# Designing a nanobody against a bacterial heavy-metal-associated domain protein

Target, a bacterial heavy-metal-associated domain-containing protein: MTVDIKSKSIMCSGCAQTITKALMGVIGVKSVSVDVPKKTVTVDFDERTTSELVLRTVMIGAGYPPDA

Starting nanobody, numbered sequentially along the chain: QVQLQESGGGLVQAGGSLRLSCAASGHDSDILAEGWFRQAPGKEREFVGAIHFVLDFPSYADSVKDRFTISRDNAKNTVYLEMNNLKPEDTAVYYCAARVYYANTSGILEFNYYWGQGTQVTVSS

A model of the two together, with the target as the first chain:
Amino acid sequence: MTVDIKSKSIMCSGCAQTITKALMGVIGVKSVSVDVPKKTVTVDFDERTTSELVLRTVMIGAGYPPDA
Amino acid sequence: QVQLQESGGGLVQAGGSLRLSCAASGHDSDILAEGWFRQAPGKEREFVGAIHFVLDFPSYADSVKDRFTISRDNAKNTVYLEMNNLKPEDTAVYYCAARVYYANTSGILEFNYYWGQGTQVTVSS
Repeated sequence: MTVDIKSKSIMCSGCAQTITKALMGVIGVKSVSVDVPKKTVTVDFDERTTSELVLRTVMIGAGYPPDA
Repeated sequence: QVQLQESGGGLVQAGGSLRLSCAASGHDSDILAEGWFRQAPGKEREFVGAIHFVLDFPSYADSVKDRFTISRDNAKNTVYLEMNNLKPEDTAVYYCAARVYYANTSGILEFNYYWGQGTQVTVSS
């Protein structure tokens, strides 16, 4: 399953690396892609193992709260 | 290379408790998470729970959420699964898994899973 999560806090390539490490630390995440200009994170994950709610919670904890 | 060693499995009566341990060694990569999966005979391997190392944040499958607790001892590079109020449906081989990463020579992150050999948990009724 693939979801896009936007966050205005995404500003640089350092942000992208931090977000990628945080999300890849969620068991069940298959891949993470961050588009810095669009401030969008794309996550491919196993919906039987984790959920978008968990991914959004991790982004908050990493310092990149998702937009509404 | 990361090597994972499980311990603490065994036979227990329903309603009982067990504590599993997963010790990690051989660190030439950073560990992002450690957790457990289980596989009962004739079933697919299923997620049990994990701890996110960066945020120190545990997560659990719904079926075990109120009965299992994951904790971490950073000094020993060990993650624990406390299993309480065990039920016969918890009978399975329990596998420890770790998610790790490294930056290659181009600075691109590469991510891997490592798995333990498994430990049998049997819950009798």

Every structure and binding effect described here is computed, and none is measured.

## The CDR loops around target K21 and G25

The L32Y mutant shows reduced predicted binding to the target. In the starting design, L32 of CDR1 rests against target K21, M24 and G25, along one helix. Tyrosine keeps K21 and G25 but loses M24, and binder A33 and H52 also lose touch with G25. The longer, rigid ring probably fits this spot less well than leucine. The starting sequence remains the working design.

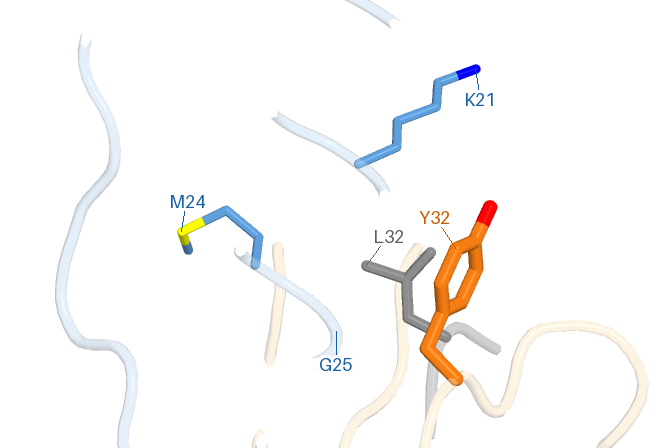
The L32Y site with target K21, M24 and G25, showing the old side chain in gray, the new one in orange and target residues in blue. Here and below, any dashes link polar atoms that lie close in one sampled model; some don't hold up in repeat predictions, and the text doesn't count them.

Together, A33S and F111Y amount to a predicted gain for binding. In CDR1, A33 lies against target G25 and I27; serine retains I27 and adds a hydrogen bond to the G25 backbone. In CDR3, the ring at 111 shifts from target T20 and M24 to K21 and M24. Each mutation adds a hydroxyl with little extra bulk, which may suit a surface that mixes nonpolar side chains with exposed polar groups. Their contributions cannot be separated, and both enter the working design.

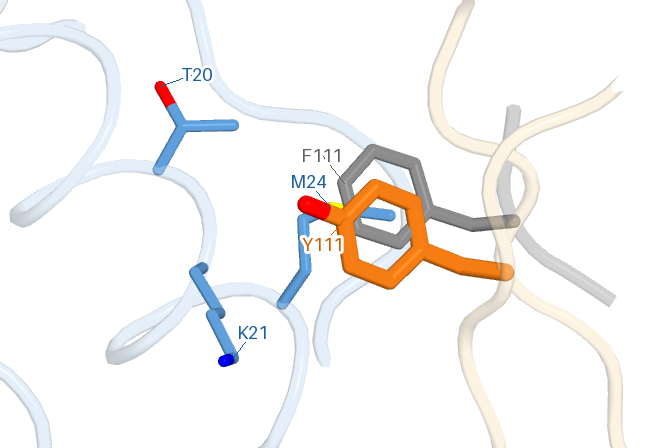
The F111Y site with target T20, K21 and M24.

H52D is modelled as a worse binder. H52 of CDR2 hydrogen-bonds to the backbone of target A22 and lies against G25 and V26. Aspartate gives up all of this and only grazes target V58. A backbone carbonyl needs a hydrogen-bond donor, which histidine can supply and a carboxylate cannot, and a negative charge is probably unwelcome beside these valines. Histidine stays.

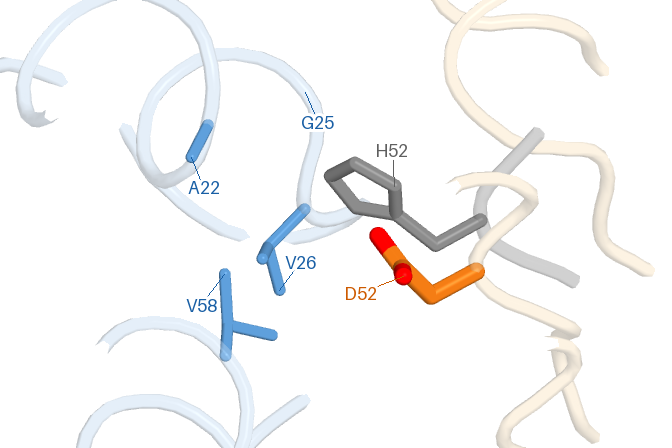
The H52D site with target A22, G25, V26 and V58.

## CDR2 and the target helix from V54 to A62

With L55F, the complex is predicted to form more readily. L55 of CDR2 touches target V58 and G61, whereas phenylalanine covers T57 and G61. Nearby, binder H52 picks up target V58 and binder F57 picks up target V54. Glycine leaves an open patch on a helix where a flat ring can lie, so the gain may reflect a closer fit of the whole loop. F55 joins the working design.

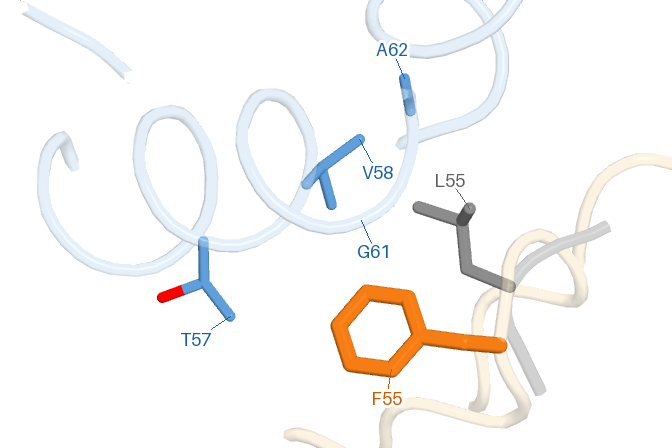
The L55F site with target T57, V58, G61 and A62.

## CDR3 and the neighborhood of target K21

The sequence containing A97P and Y101D, both in CDR3, is predicted to bind much more loosely. A97 only brushes target I27, and proline has no lasting contact. Y101 lies against target K21, while aspartate forms a salt bridge with it. Binder H52 also loses target A22 and V58, and binder R99 loses M24. An exposed salt bridge may be poor compensation for an aromatic ring, or proline may distort the base of the loop. The pair does not distinguish these explanations, and neither mutation is kept.

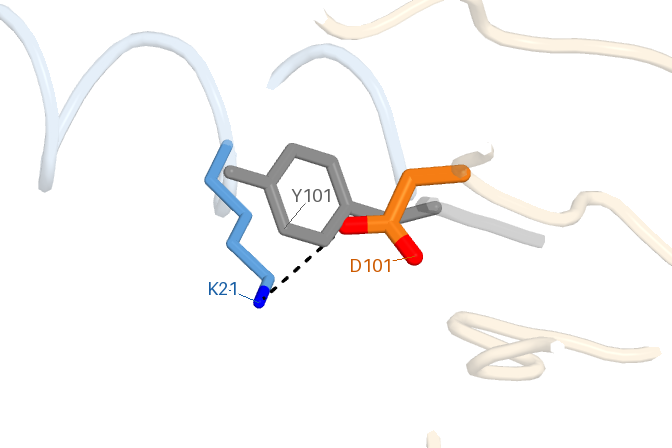
The Y101D site with target K21.

The T105R mutant shows essentially unchanged predicted binding. Neither threonine nor arginine at this CDR3 position makes a persistent contact with the target, so the added charge apparently has nothing to act on. The working design retains T105.

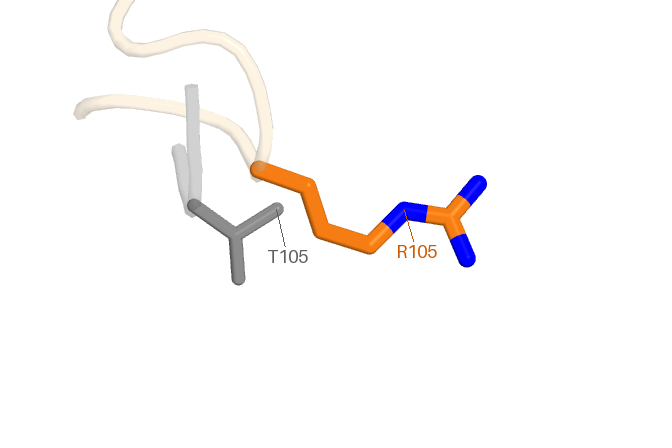
The T105R site, with no target residue close enough to be drawn.

L32N represents a large predicted loss for binding. Leucine in the working design touches target K21 and G25, but asparagine reaches only G25. Binder H52 also loses its hydrogen bond to target A22. The amide is close to leucine in size but is a poor partner for the hydrocarbon stem of a lysine. Taken with L32Y, this suggests that position 32 prefers a nonpolar side chain of moderate size, and leucine stays.

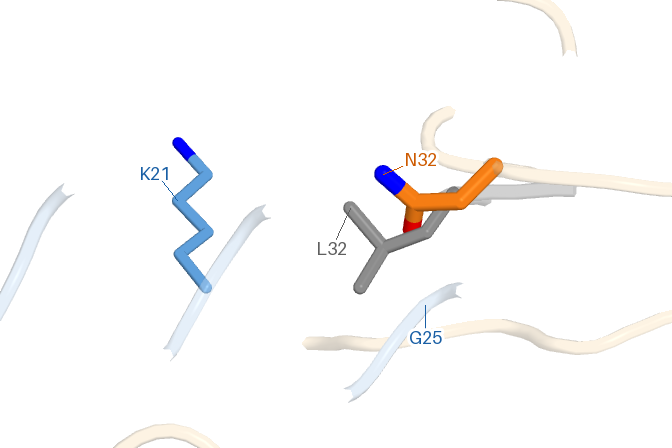
The L32N site with target K21 and G25.

## CDR2 and the target loops at I27 and T49

S59W is computed to be a better binder. S59 of CDR2 makes only glancing contact with target V54. Tryptophan spreads across target V26, I27 and V54 and hydrogen-bonds to the backbone of T49. Its indole offers both a broad nonpolar face and an NH donor, a likely match for a hydrophobic patch bordered by exposed backbone. The gain comes despite the loss of a salt bridge between framework E44 and target R48. W59 is carried forward.

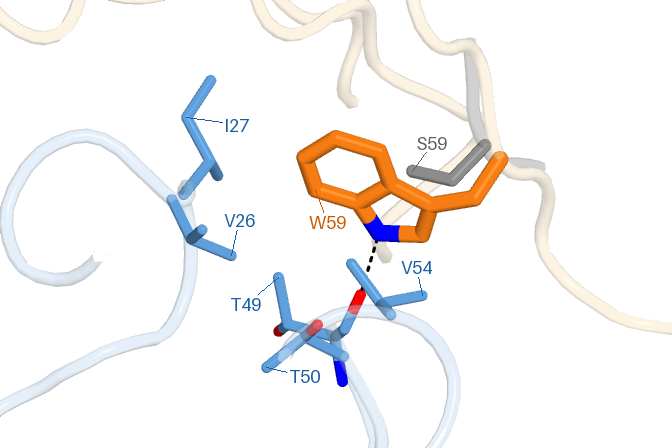
The S59W site with target V26, I27, T49, T50 and V54.

When H52F and F57I are introduced together in CDR2, the complex is predicted to form far less readily. Phenylalanine at 52 keeps histidine's contacts with target A22, V26 and V58 and adds G25, but it cannot make the hydrogen bond to A22. Isoleucine at 57 keeps target T57 and trades target V54 for V58. A salt bridge between binder D30 and target K21, present in the working design, also disappears. The missing donor at 52, the missing ring at 57, or both could be responsible, and neither mutation is adopted.

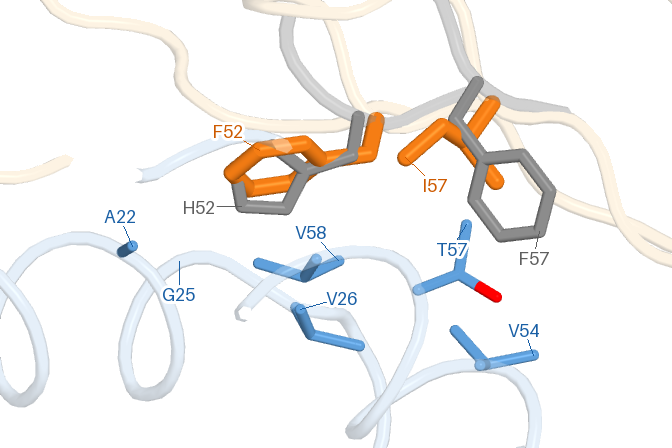
The H52F and F57I sites with target A22, G25, V26, V54, T57 and V58.

The sequence containing V54A is expected to bind about as tightly as the working design. The binder's own V54, in CDR2, touches target G61 and A62, and alanine is too short to hold either. Those contacts may be worth little, or gains elsewhere, including the returning salt bridge from binder E44 to target R48, may offset them. With no clear advantage to the change, valine stays.

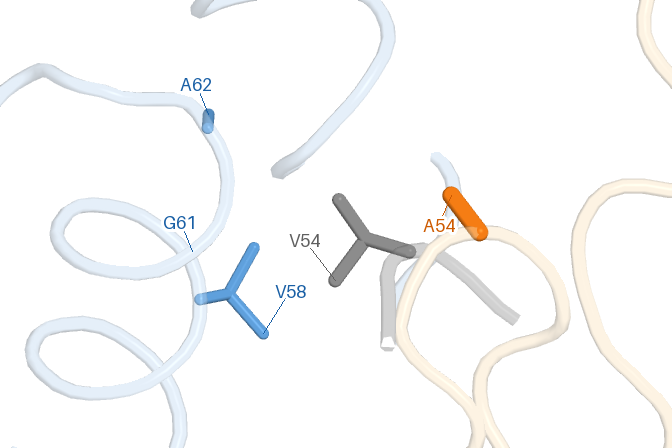
The binder's V54A site with target V58, G61 and A62.

## CDR1 and CDR3 along target K21 to G28

The E34V mutant shows reduced binding in the prediction. Glutamate and valine at this CDR1 position both merely skim target I27, so the direct contacts do not explain the result. Binder L32 loses target K21 and binder H52 loses its packing on A22, which hints at an indirect effect on how the loops sit. E34 is retained.

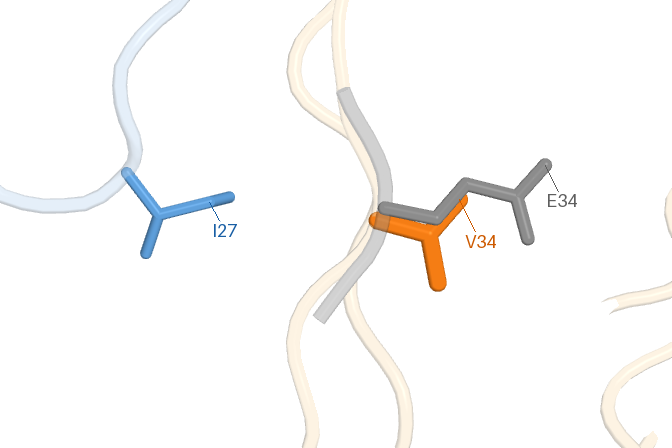
The E34V site with target I27.

Y111R comes out as a large predicted loss for binding. Tyrosine in CDR3 spans target K21 and M24, while arginine holds only M24. The salt bridge from binder D30 to K21 is lost too, although binder R99 gains hydrogen bonds to the target backbone. A positive, flexible side chain is probably a poor neighbor for lysine, whereas a ring can shelter its stem without repelling its tip. The working design keeps Y111.

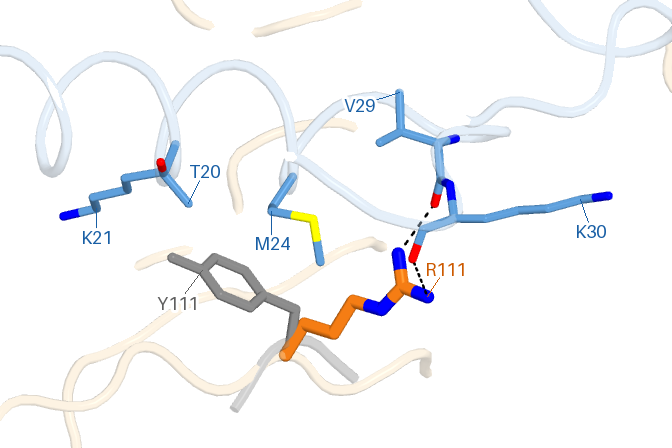
The Y111R site with target T20, K21, M24, V29 and K30.

Y113W is modelled as a much worse binder. Y113 of CDR3 leans on target I27 and hydrogen-bonds to the backbone of G28. Tryptophan preserves the I27 contact but not the bond, and the link between binder D30 and target K21 again breaks. The position seems to depend on the placement of the tyrosine hydroxyl, which a larger ring does not reproduce. Tyrosine stays.

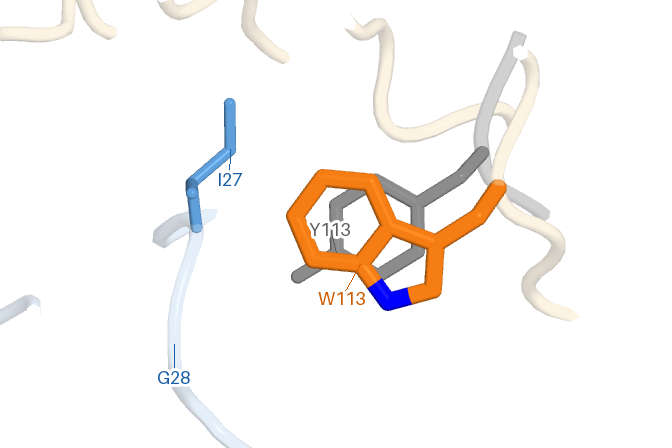
The Y113W site with target I27 and G28.

With S33L, the complex is expected to form far less readily. Leucine replaces serine's hydrogen bond to the backbone of target G25 with simple nonpolar contact. Binder L32, A50 and H52 lose their packing on target K21, I27 and A22, respectively. Alanine and serine both fit at this CDR1 position, so leucine's bulk probably shifts the binder as well as costing the bond. S33 is retained.

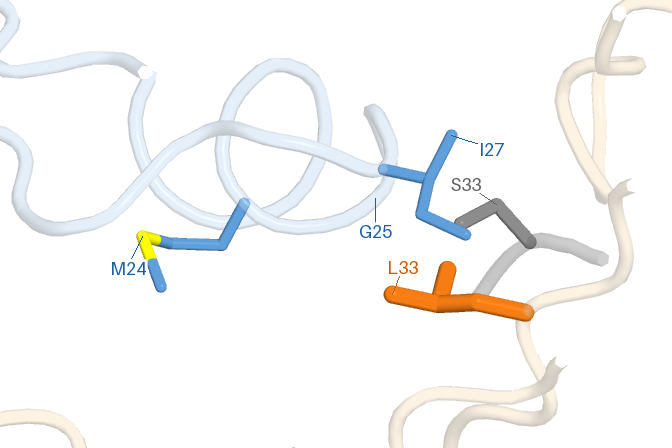
The S33L site with target M24, G25 and I27, with the old binder laid onto the new pose.

## CDR1 and CDR2 across both target helices

The sequence containing L32N and H52F is predicted to bind more loosely. As before, asparagine at 32 keeps target G25 but loses K21, and phenylalanine at 52 adds G25 while giving up the hydrogen bond to A22. The loss is milder than with L32N alone, but that mutant was made before W59 entered the working design, so H52F cannot be credited with a rescue. Neither mutation is kept.

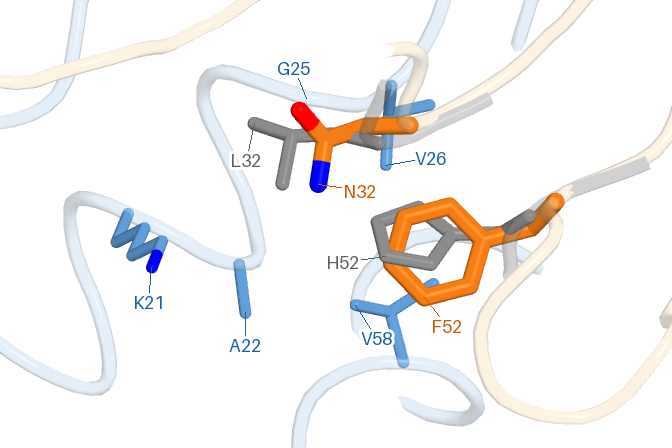
The H52F and L32N sites with target K21, A22, G25, V26 and V58.

The mutant combining F57I and W59S shows greatly reduced predicted binding. Isoleucine at 57 again exchanges target V54 for V58. Restoring serine at 59 removes the contacts with target V26 and I27 and the hydrogen bond to T49, leaving target V54 almost uncovered. The earlier gain from S59W alone suggests that losing tryptophan accounts for at least part of the decline, while the share of F57I remains unknown. Both rings stay.

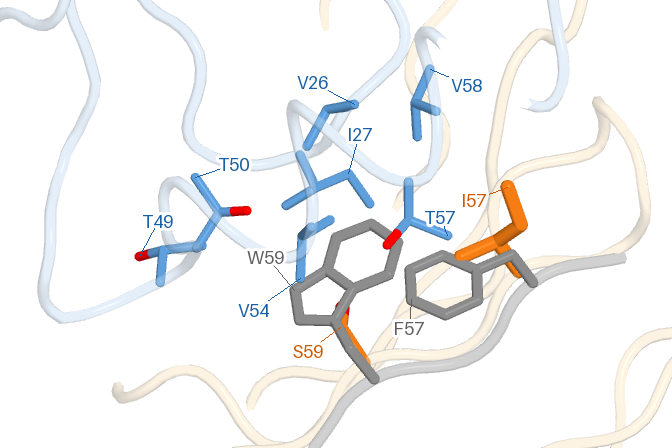
The W59S and F57I sites with target V26, I27, T49, T50, V54, T57 and V58.

## CDR3 and CDR2 beside target G25

R99N amounts to a large predicted loss for binding. R99 of CDR3 hydrogen-bonds to the backbone of target M24 and lies against G25. Asparagine preserves a bond to M24 but loses the G25 contact. The hydrogen bond alone is apparently insufficient, and arginine's long hydrocarbon stem or its charge may supply what the short amide lacks. Arginine stays.

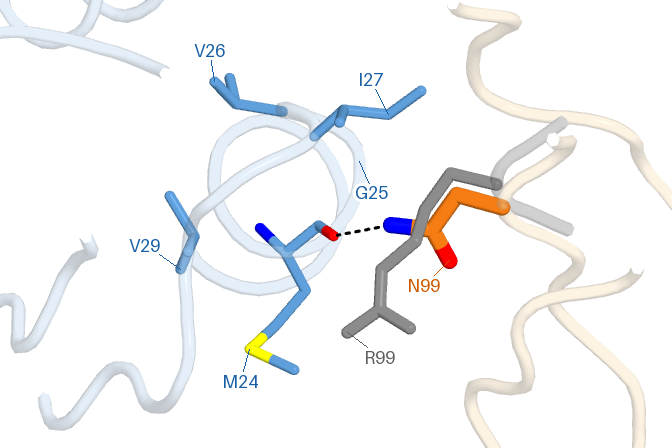
The R99N site with target M24, G25, V26, I27 and V29.

R99I is computed to be a roughly neutral change. Isoleucine has neither the charge nor the hydrogen bond to target M24, but it keeps G25 and adds I27. Arginine and isoleucine thus share a contact with G25 that asparagine lacks, which suggests that nonpolar packing matters most here. The extra contact with I27 may make up for the missing bond. The working design retains R99.

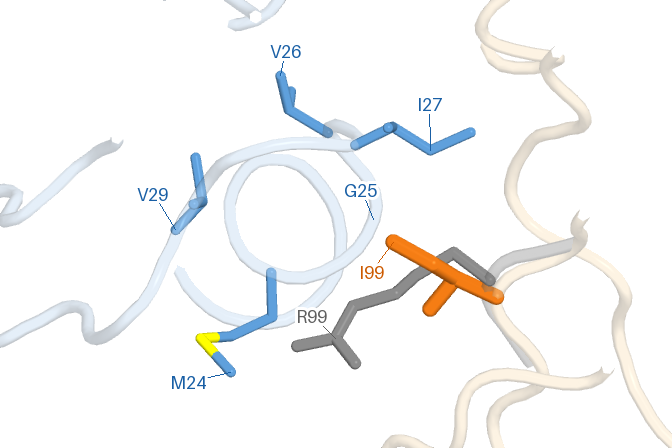
The R99I site with target M24, G25, V26, I27 and V29.

With H52F and I108P together, the complex is predicted to form less readily. Position 108 in CDR3 stays clear of the target with either side chain. Phenylalanine at 52 once more adds G25 and forfeits the hydrogen bond to target A22, while binder V54 loses target G61 and A62. Every mutant lacking H52 loses that bond and fares worse, which points to a role for it. However, H52F is never tested alone, and proline could alter the shape of CDR3. Neither mutation is adopted.

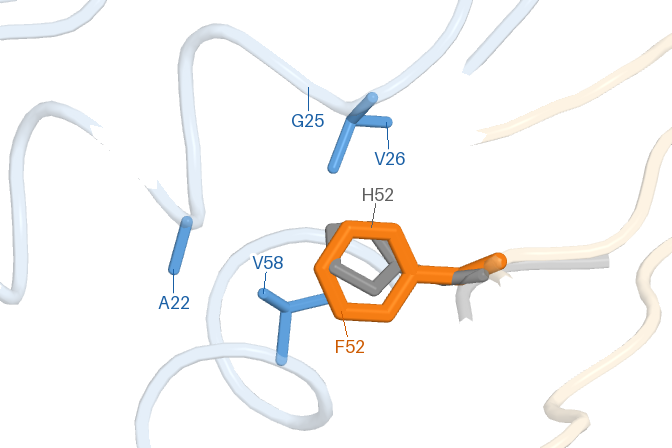
The H52F site with target A22, G25, V26 and V58.

## The interface as a whole

The best design carries A33S, L55F, S59W and F111Y. It is predicted to bind far better than the starting nanobody, and its interface is modelled with confidence.

Its sequence is: QVQLQESGGGLVQAGGSLRLSCAASGHDSDILSEGWFRQAPGKEREFVGAIHFVFDFPWYADSVKDRFTISRDNAKNTVYLEMNNLKPEDTAVYYCAARVYYANTSGILEYNYYWGQGTQVTVSS

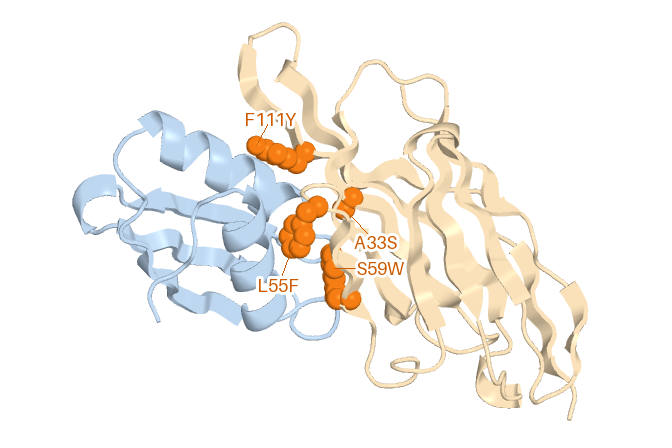
The whole final complex, with the target in pale blue, the binder in pale orange and the side chains that differ from the start as orange spheres.

The predictions favor a binder that covers the target's nonpolar surface while offering well-placed hydrogen bonds to its exposed backbone. In CDR2, they favor tryptophan at 59 over target V26, I27 and V54, with a bond to T49, and phenylalanine at 55 over target T57 and G61. Binder F57 sits in the same region, although its importance is not isolated. Histidine is the preferred residue at 52, where it bonds to target A22.

Around target K21 to G28, the predictions favor leucine at binder position 32, a small residue such as serine at 33, and tyrosine at 111 and 113. Position 99 needs a side chain that can pack against target G25, and arginine or isoleucine serves. Binder E34 and Y101 are best left in place, though the role of the first is unclear and the second is changed only in a pair. Binder positions 54 and 105 tolerate the substitutions tried.

The predictions argue against bulk at 33, tyrosine at 32, short polar side chains at 32 or 99, aspartate at 52, arginine at 111 and tryptophan at 113. Against this target, close nonpolar fit combined with backbone hydrogen bonds appears to count for more than added charge.